# Reading a nanobody interface with a DUF736 protein

The target was a DUF736 domain-containing protein. Its binding site spanned several β-strands and neighbouring loops, mixing aromatic, small nonpolar and charged side chains.

Target sequence: MAQIGTFTVKNGTYTGTIRTMTINVKAQLVPNKDKGSDGAPHFRLYAGGAELGAAWRQDSKDGETPYLAVRLDDPSFAAPVRAAFFENENEGTGVLVWNRPKAG

The binder was a nanobody, which began as: QLQLVESGGGLVQPGGSLRLSCEASGFTFDILFSYWYRQAPGKQRELVAFIVSSGGTEYADSVKGRFTISRDNAKNTVYLQMNSLRPEDTAIYYCAKDVVVRRVLEDYWGKGTPVTVSS

Backbone model:
């Protein structure tokens, strides 16, 4: 598994960088103010102005700090990227974590 | 360990319907995403649909309007309602889940349930 991004929060928006061997972009997790449909994502993830993905808040069963389920997709990806975003409230930071899927 | 068991597959005529079930058992984990995939003989496995814990759904274009993913949290079960079935829907259908255990993201897969759509 890998940490593929680090972010800091200001006014509810996380700003940071997603970095892998082939991705190196500034990115933002922006609160989704539109509640037009059931199950809408709680955040949208942008790189530059392009929407790269979405995130949904998840309650932690092993801890009290909530985290986000994250899904990224782009025409350059062979498959959508699935990740988790772990918040650190005390420092106002978050980390995006990815693991290689077992099935393929 | 999380175990996923699919059921509800079988032989059905074109235009017919099937409802697939995926029952999860074992440890109770934080489930982020639940998926249905399918794989026809000689083809790559493809995503059919997913549902996120907060209820959001997404479908492959080839099944939009015909398939519906849903869940019943009390039964730890995810469903795929497949209507207006076509021969090209013939495949082994797999349930998969992304989970978090102690801040580690992992995926679990069922063994699959075969679906055949034929006259």
């Amino acid at each position: 598994m890998a940490q593929i991004g680090t972010f800091t929060v200001k006014n509810g928006t996380y700003t940071g960088t997603i970095r892998t061997m082939t991705i190196n972009v500034k990115a933002q997790l922006v609160p989704n103010k539109d509640k037009g449909s059931d199950g809408a994502p709680h955040f949208r993830l942008y790189a530059g102005g392009a929407e790269l993905g979405a995130a949904w808040r998840q309650d932690s069963k092993d801890g009290e700090t909530p985290y986000l389920a994250v899904r990224l997709d782009d025409p350059s990806f062979a498959a959508p990227v699935r990740a988790a975003f772990f918040e650190n409230e005390n420092e106002g930071t978050g980390v995006l974590v990815w693991n290689r899927p077992k099935a393929g | 360990q999380l175990q996923l068991v699919e059921s509800g597959g079988g032989l059905v005529q074109p235009g017919g319907s099937l409802r697939l079930s995926c029952e999860a058992s074992g440890f109770t984990f934080d489930i982020l995403f639940s998926y249905w995939y399918r794989q026809a003989p000689g083809k790559q496995r493809e995503l059919v649909a997913f549902i996120v814990s907060s209820g959001g759904t997404e479908y492959a274009d080839s099944v939009k309007g015909r398939f519906t993913i849903s869940r019943d949290n009390a039964k730890n079960t995810v469903y795929l309602q497949m209507n207006s079935l076509r021969p090209e829907d013939t495949a082994i259908y797999y349930c998969a889940k992304d989970v978090v255990v102690r801040r580690v993201l992992e995926d679990y897969w069922g063994k699959g349930t075969p679906v055949t759509v034929s006259s």

On the target, the strands presented W56, Y67, F86, A69, A84, R71 and R82, while loops supplied K61, P80 and the C-terminal stretch around K102. Residues are numbered sequentially along each chain, without an antibody numbering scheme.

Every structure and outcome here was computed, and none was measured. Each candidate was made from, and compared with, the best design so far, called the template.

## 1. R103F

R103F, in CDR3, was predicted to bind worse than the starting template. The arginine had rested against target F86. Phenylalanine kept that contact and added target T65, but binder F33 lost target R71. Pairing two aromatic rings apparently did not make up for removing the arginine.

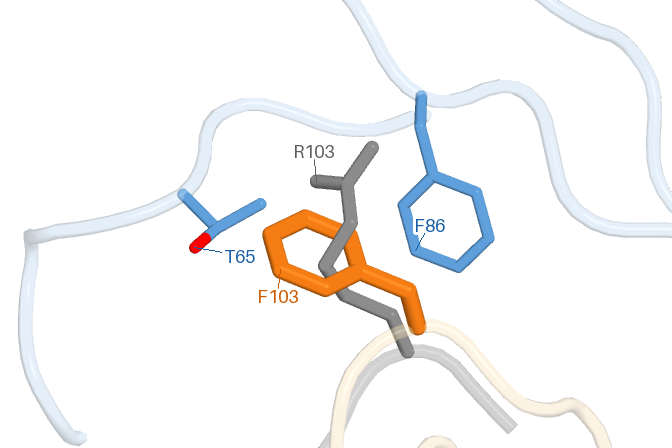
R103F beside target T65 and F86, with the old side chain gray, the new one orange and target residues blue. In every panel, a dashed line is a polar contact in that particular model; the text follows the consensus of the predictions, so the two can differ.

## 2. E58T

E58T, in CDR2, performed about the same in silico, so the template stayed. The glutamate only grazed target R71, and threonine found no steady partner, although binder L32 gained target Q58. In this setting, there seemed to be little to lose at the edited position.

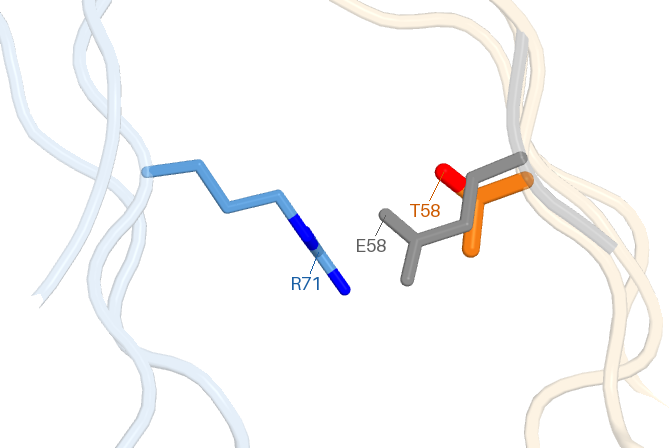
E58T with target R71.

## 3. V100Y

With V100Y, the candidate was far less likely to bind, by the model. This CDR3 valine had nestled against target Y67 and F86. Tyrosine may have been too bulky for the space, but the complex could not be modelled reliably enough to tell.

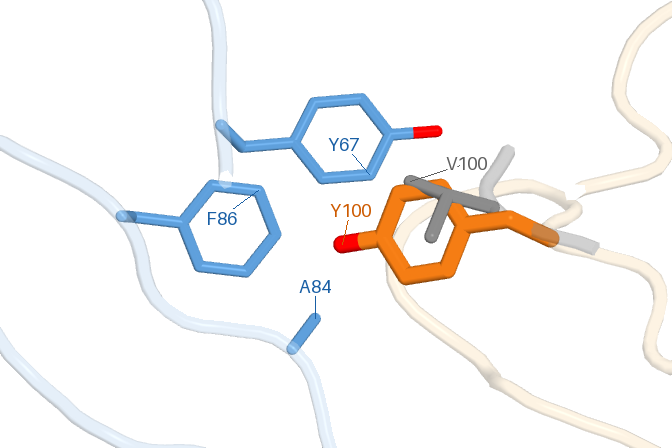
V100Y with target Y67, A84 and F86.

## 4. R103T

R103T underperformed the template in silico. Threonine still touched target F86, and binder Y37 gained a hydrogen bond to target R82, but binder F33 lost target W56 and R71. As with phenylalanine, keeping the F86 contact did not seem sufficient to replace arginine.

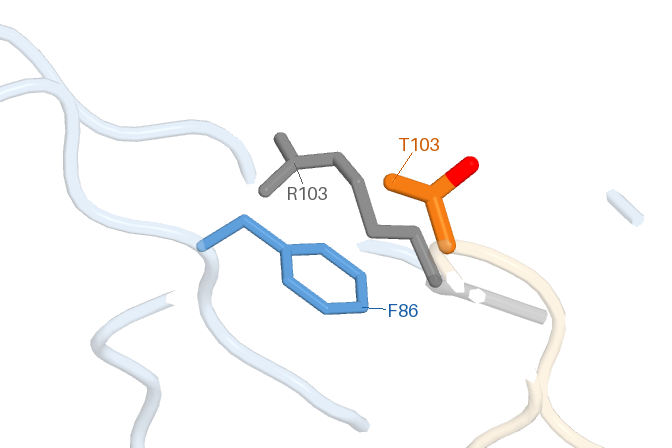
R103T with target F86.

## 5. R102N

R102N left predicted binding essentially unchanged and was not kept. Neither arginine nor asparagine held a lasting target contact from this CDR3 position, which probably explains why removing a charge mattered so little.

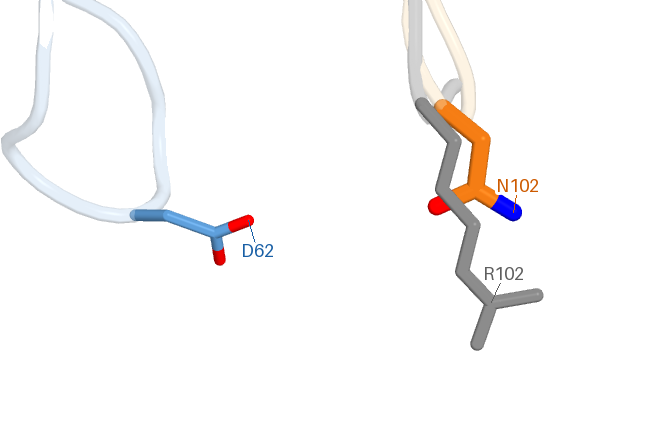
R102N with target D62.

## 6. R103G

R103G was predicted to bind worse. Glycine removed the side chain that had lain against target F86, and the model found no trustworthy placement for the binder. That aromatic, small polar and minimal replacements all fell short suggested a role for arginine's reach or charge.

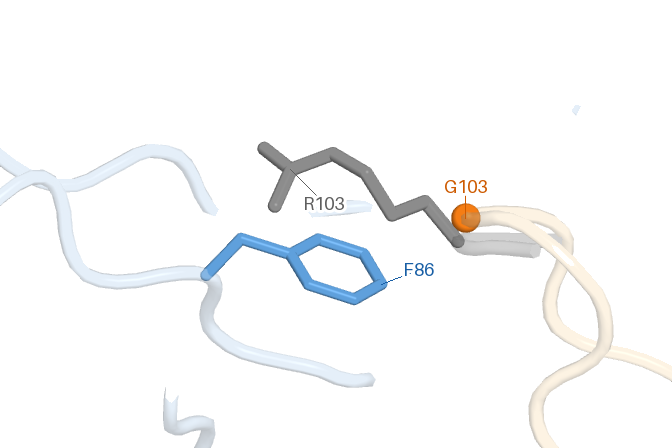
R103G with target F86.

## 7. F33V

F33V, in CDR1, made binding less likely, by the model. The phenylalanine had spanned target W56, A69, V70 and R71, whereas valine merely brushed A69. Binder Y37 gained a hydrogen bond to target R82, apparently too little to offset losing the ring's broad surface.

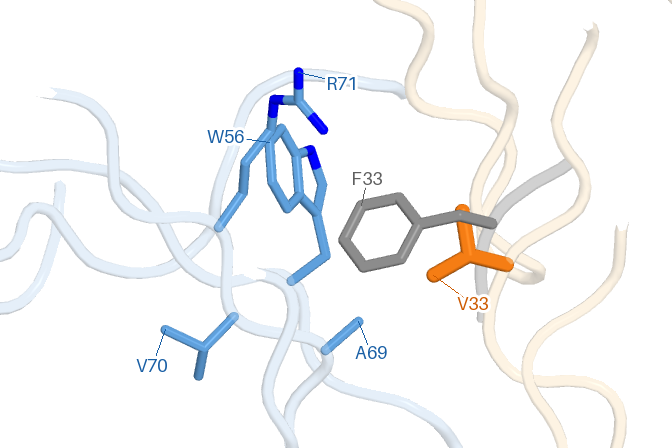
F33V with target W56, A69, V70 and R71.

## 8. Y35Q

Y35Q was predicted to bind far better and became the template. At this CDR1 position, glutamine hydrogen-bonded to and lay against target R82, just as tyrosine had.

The differences appeared around it. Binder F33 gained packing against R82, and framework Y37 a hydrogen bond to it, while framework R45 bonded to the backbone of target K102. Binder F33 lost target W56, and binder W109 lost target A103. The slimmer, flexible glutamine may have let its neighbours gather around the target arginine.

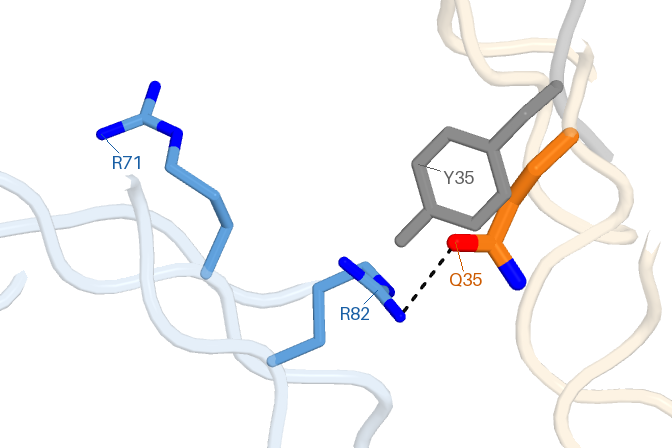
Y35Q with target R71 and R82.

## 9. D107K

D107K, in CDR3, greatly underperformed the new template in silico. The aspartate had lain along target P101 and K102, hydrogen-bonding with K102. Lysine lost these contacts and brought a positive charge near target R82, while binder R45 lost its bond to K102. Repulsion and release of the target's tail probably both contributed.

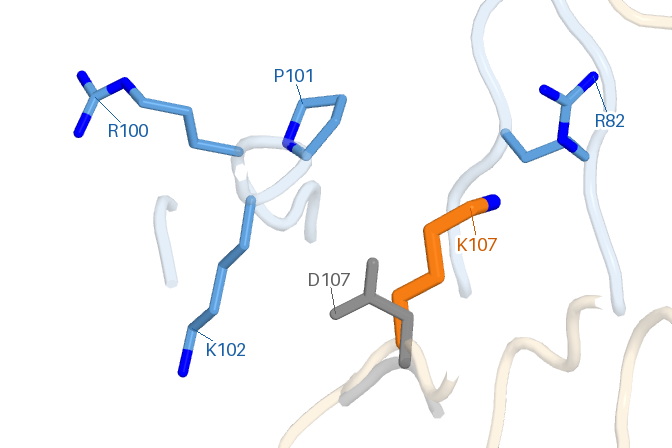
D107K with target R82, R100, P101 and K102.

## 10. D107E

The D107E candidate was predicted to bind worse. Glutamate formed a salt bridge with target R82 and still reached P101 and the K102 backbone. However, its own backbone no longer bonded to K102, packing there disappeared, and binder R45 also let go. Side-chain length thus seemed to matter alongside charge.

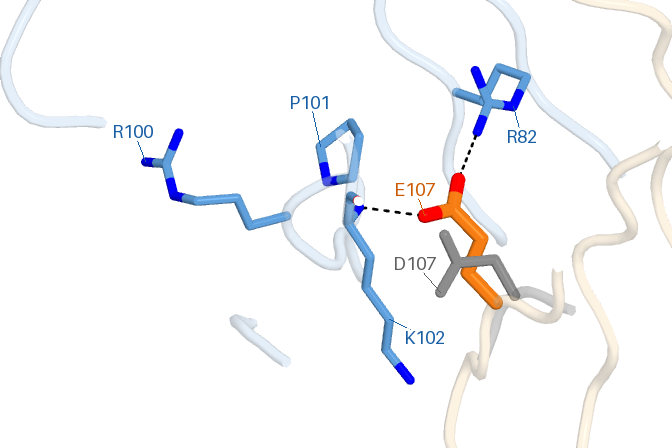
D107E with target R82, R100, P101 and K102.

## 11. E58T

E58T, now on the Y35Q template, outperformed it in silico and was carried forward. Here the glutamate had touched target W56 and formed a salt bridge with R71. Threonine instead hydrogen-bonded to R71 and sat against both R71 and P80. Binder F50 moved from target W56 onto P80 and R82, and the backbone of binder I31 bonded to target Q58.

The same edit had been neutral in candidate 2. Its value apparently depended on this position first coming into contact with the target.

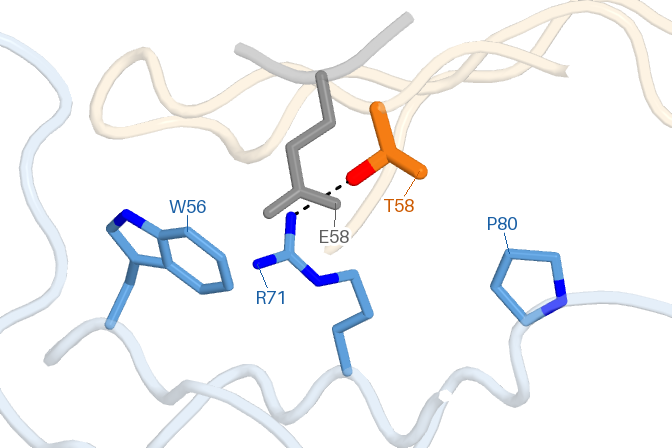
E58T with target W56, R71 and P80.

## 12. L32H

By the model, L32H was far less likely to bind. The CDR1 leucine had fitted among target Q58, Y67, A69 and A84, but histidine scarcely reached Q58. The binder shifted position, and its D30 lost target S60 and Y67. A polar, rigid ring probably suited this largely nonpolar patch poorly.

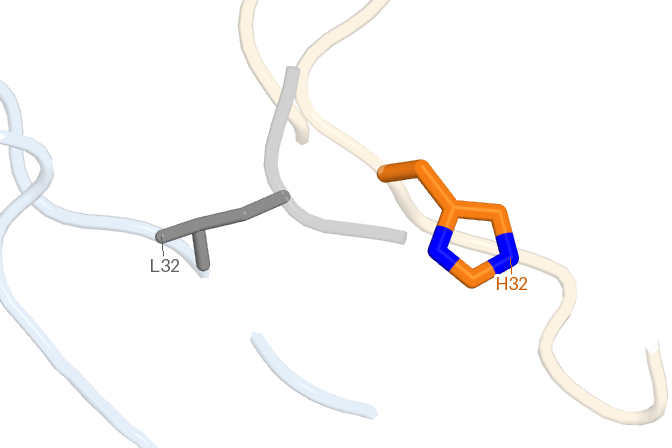
L32H, with the old binder laid onto the new pose and no target residue near enough to draw.

## 13. T58V

T58V was predicted to bind far worse. Valine resembles threonine in shape but lacks its hydroxyl. It lost the hydrogen bond to target R71 and the packing against R71 and P80, touching W56 instead. Binder L47 and F50 also left P80, suggesting that the hydroxyl had helped to seat this whole region.

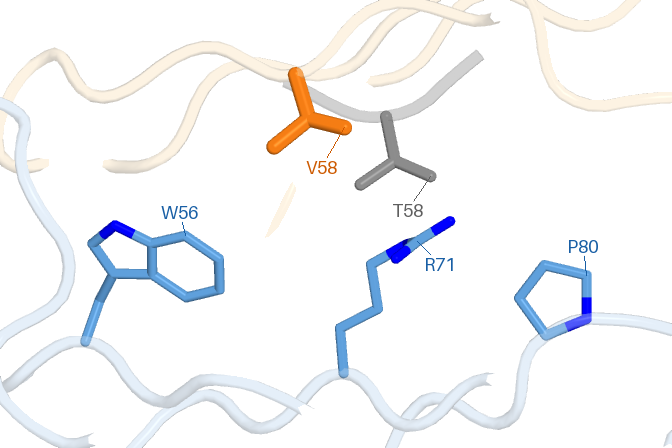
T58V with target W56, R71 and P80.

## 14. V104G

V104G, in CDR3, was more likely to bind, by the model, and became the template. Valine had only skimmed target M1 and F86, and glycine made similarly faint contact with these and V97. Binder S53 gained packing against target Q58, while binder L105 lost it against N99. These contacts did not clearly explain the gain.

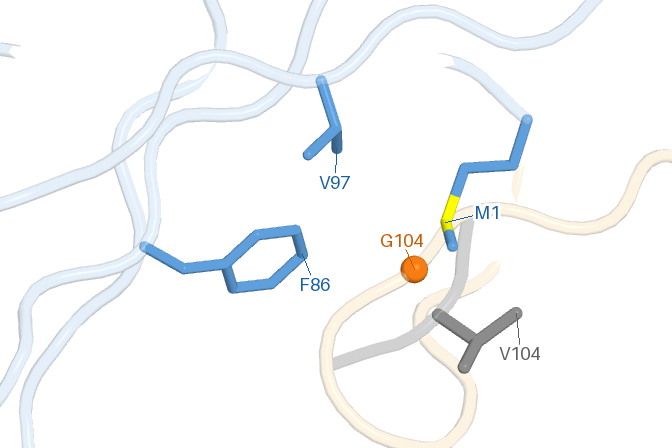
V104G with target M1, F86 and V97.

## 15. G104H

G104H roughly matched the template in silico, and glycine was retained. Histidine settled against target M1 with no evident benefit. Because this larger residue was tolerated, valine's drawback may have been its branching near the backbone rather than its size.

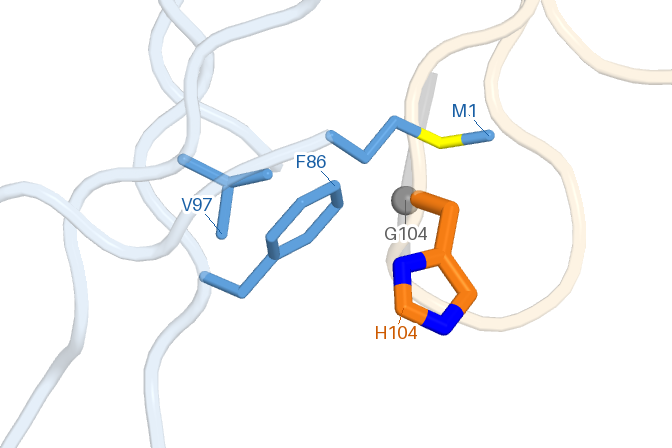
G104H with target M1, F86 and V97.

## 16. L32M

L32M underperformed in silico. Methionine kept target Y67, A69 and A84 and added A83, but lost Q58. Other contacts rearranged, with binder S53 losing its packing against Q58 and binder R103 its hydrogen bond to target N88. Nonpolar character alone seemed insufficient, and leucine's shape probably mattered too.

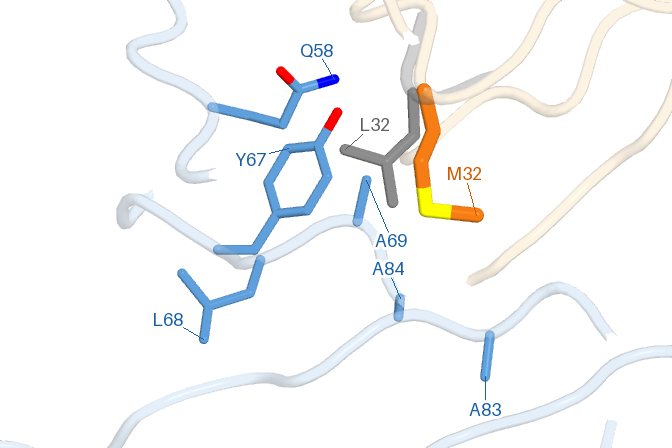
L32M with target Q58, Y67, L68, A69, A83 and A84.

## 17. T58E

T58E, a return to the original residue, was predicted to bind worse. Glutamate regained target W56 and the salt bridge with R71 but gave up P80, and binder F50 returned from target P80 and R82 to W56. As with valine, the poorer prediction went with trading P80 for W56.

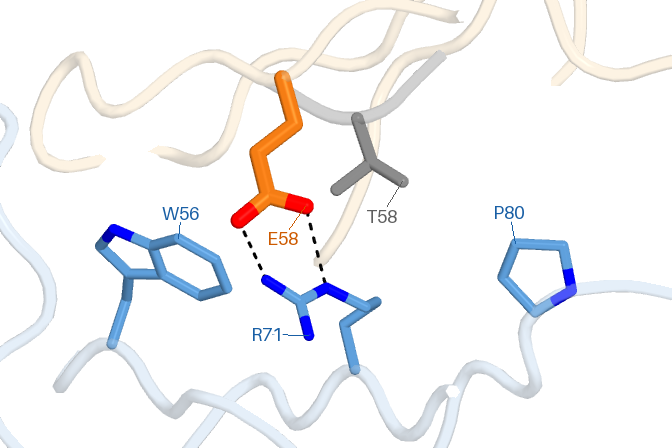
T58E with target W56, R71 and P80.

## 18. F33I

With F33I, binding was far less likely, by the model. Isoleucine kept target A69 and R82 but lost A83. Binder F50 also lost target P80, and binder R103 its bond to target N88. Together with F33V, this suggested that branched aliphatic side chains could not stand in for the flat ring.

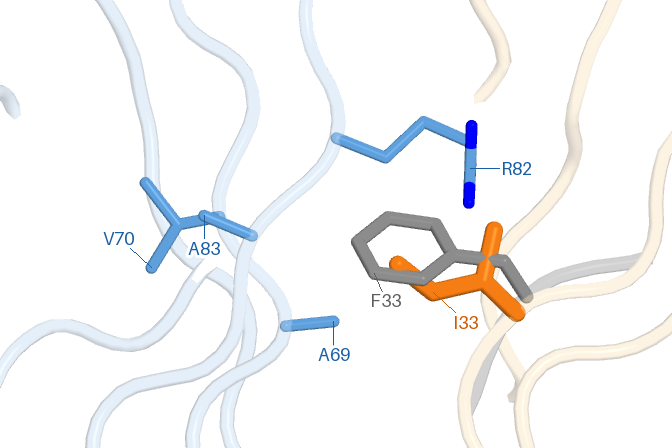
F33I with target A69, V70, R82 and A83.

## What the predictions favored

The best design was candidate 14, carrying Y35Q/E58T/V104G. It was predicted to bind far better than the starting nanobody, and its interface was modelled with confidence.

Final sequence: QLQLVESGGGLVQPGGSLRLSCEASGFTFDILFSQWYRQAPGKQRELVAFIVSSGGTTYADSVKGRFTISRDNAKNTVYLQMNSLRPEDTAIYYCAKDVVVRRGLEDYWGKGTPVTVSS

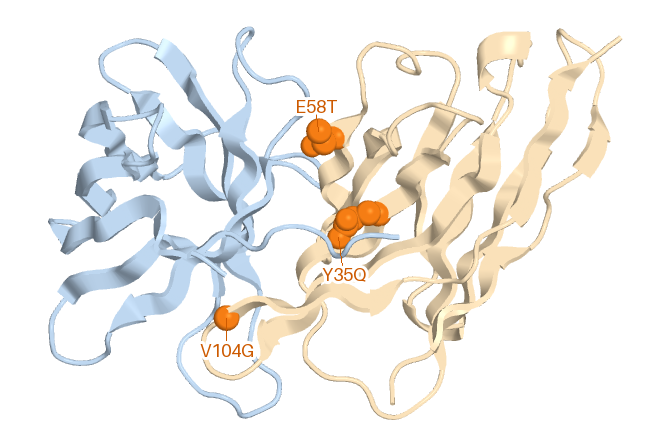
The final complex, with the target pale blue, the binder pale orange and the Y35Q/E58T/V104G positions as orange spheres.

The predictions favored closely fitted nonpolar side chains over the target's strands: leucine at binder position 32 against Y67, A69 and A84, phenylalanine at 33 against A69, R82 and A83, and compact valine at 100 against Y67 and F86.

They also favored well-placed polar partners for the target's basic residues. Target R82 was met by binder Q35, Y37 and D98, and target R71 by the hydroxyl of binder T58, which shared target P80 with binder F50. Binder D107 and R45 held target K102, while binder T28 and D30 held target K61. Arginine was preferred at binder position 103, where it finally reached target F86, E87 and N88. Position 104 accepted glycine or histidine.

On the binder, the predictions argued against histidine or methionine at 32, valine or isoleucine at 33, tyrosine at 35 or 100, and losing the hydroxyl at 58. At 107 they favored the short aspartate, disfavoring a longer acid and, more strongly, a positive charge beside target R82.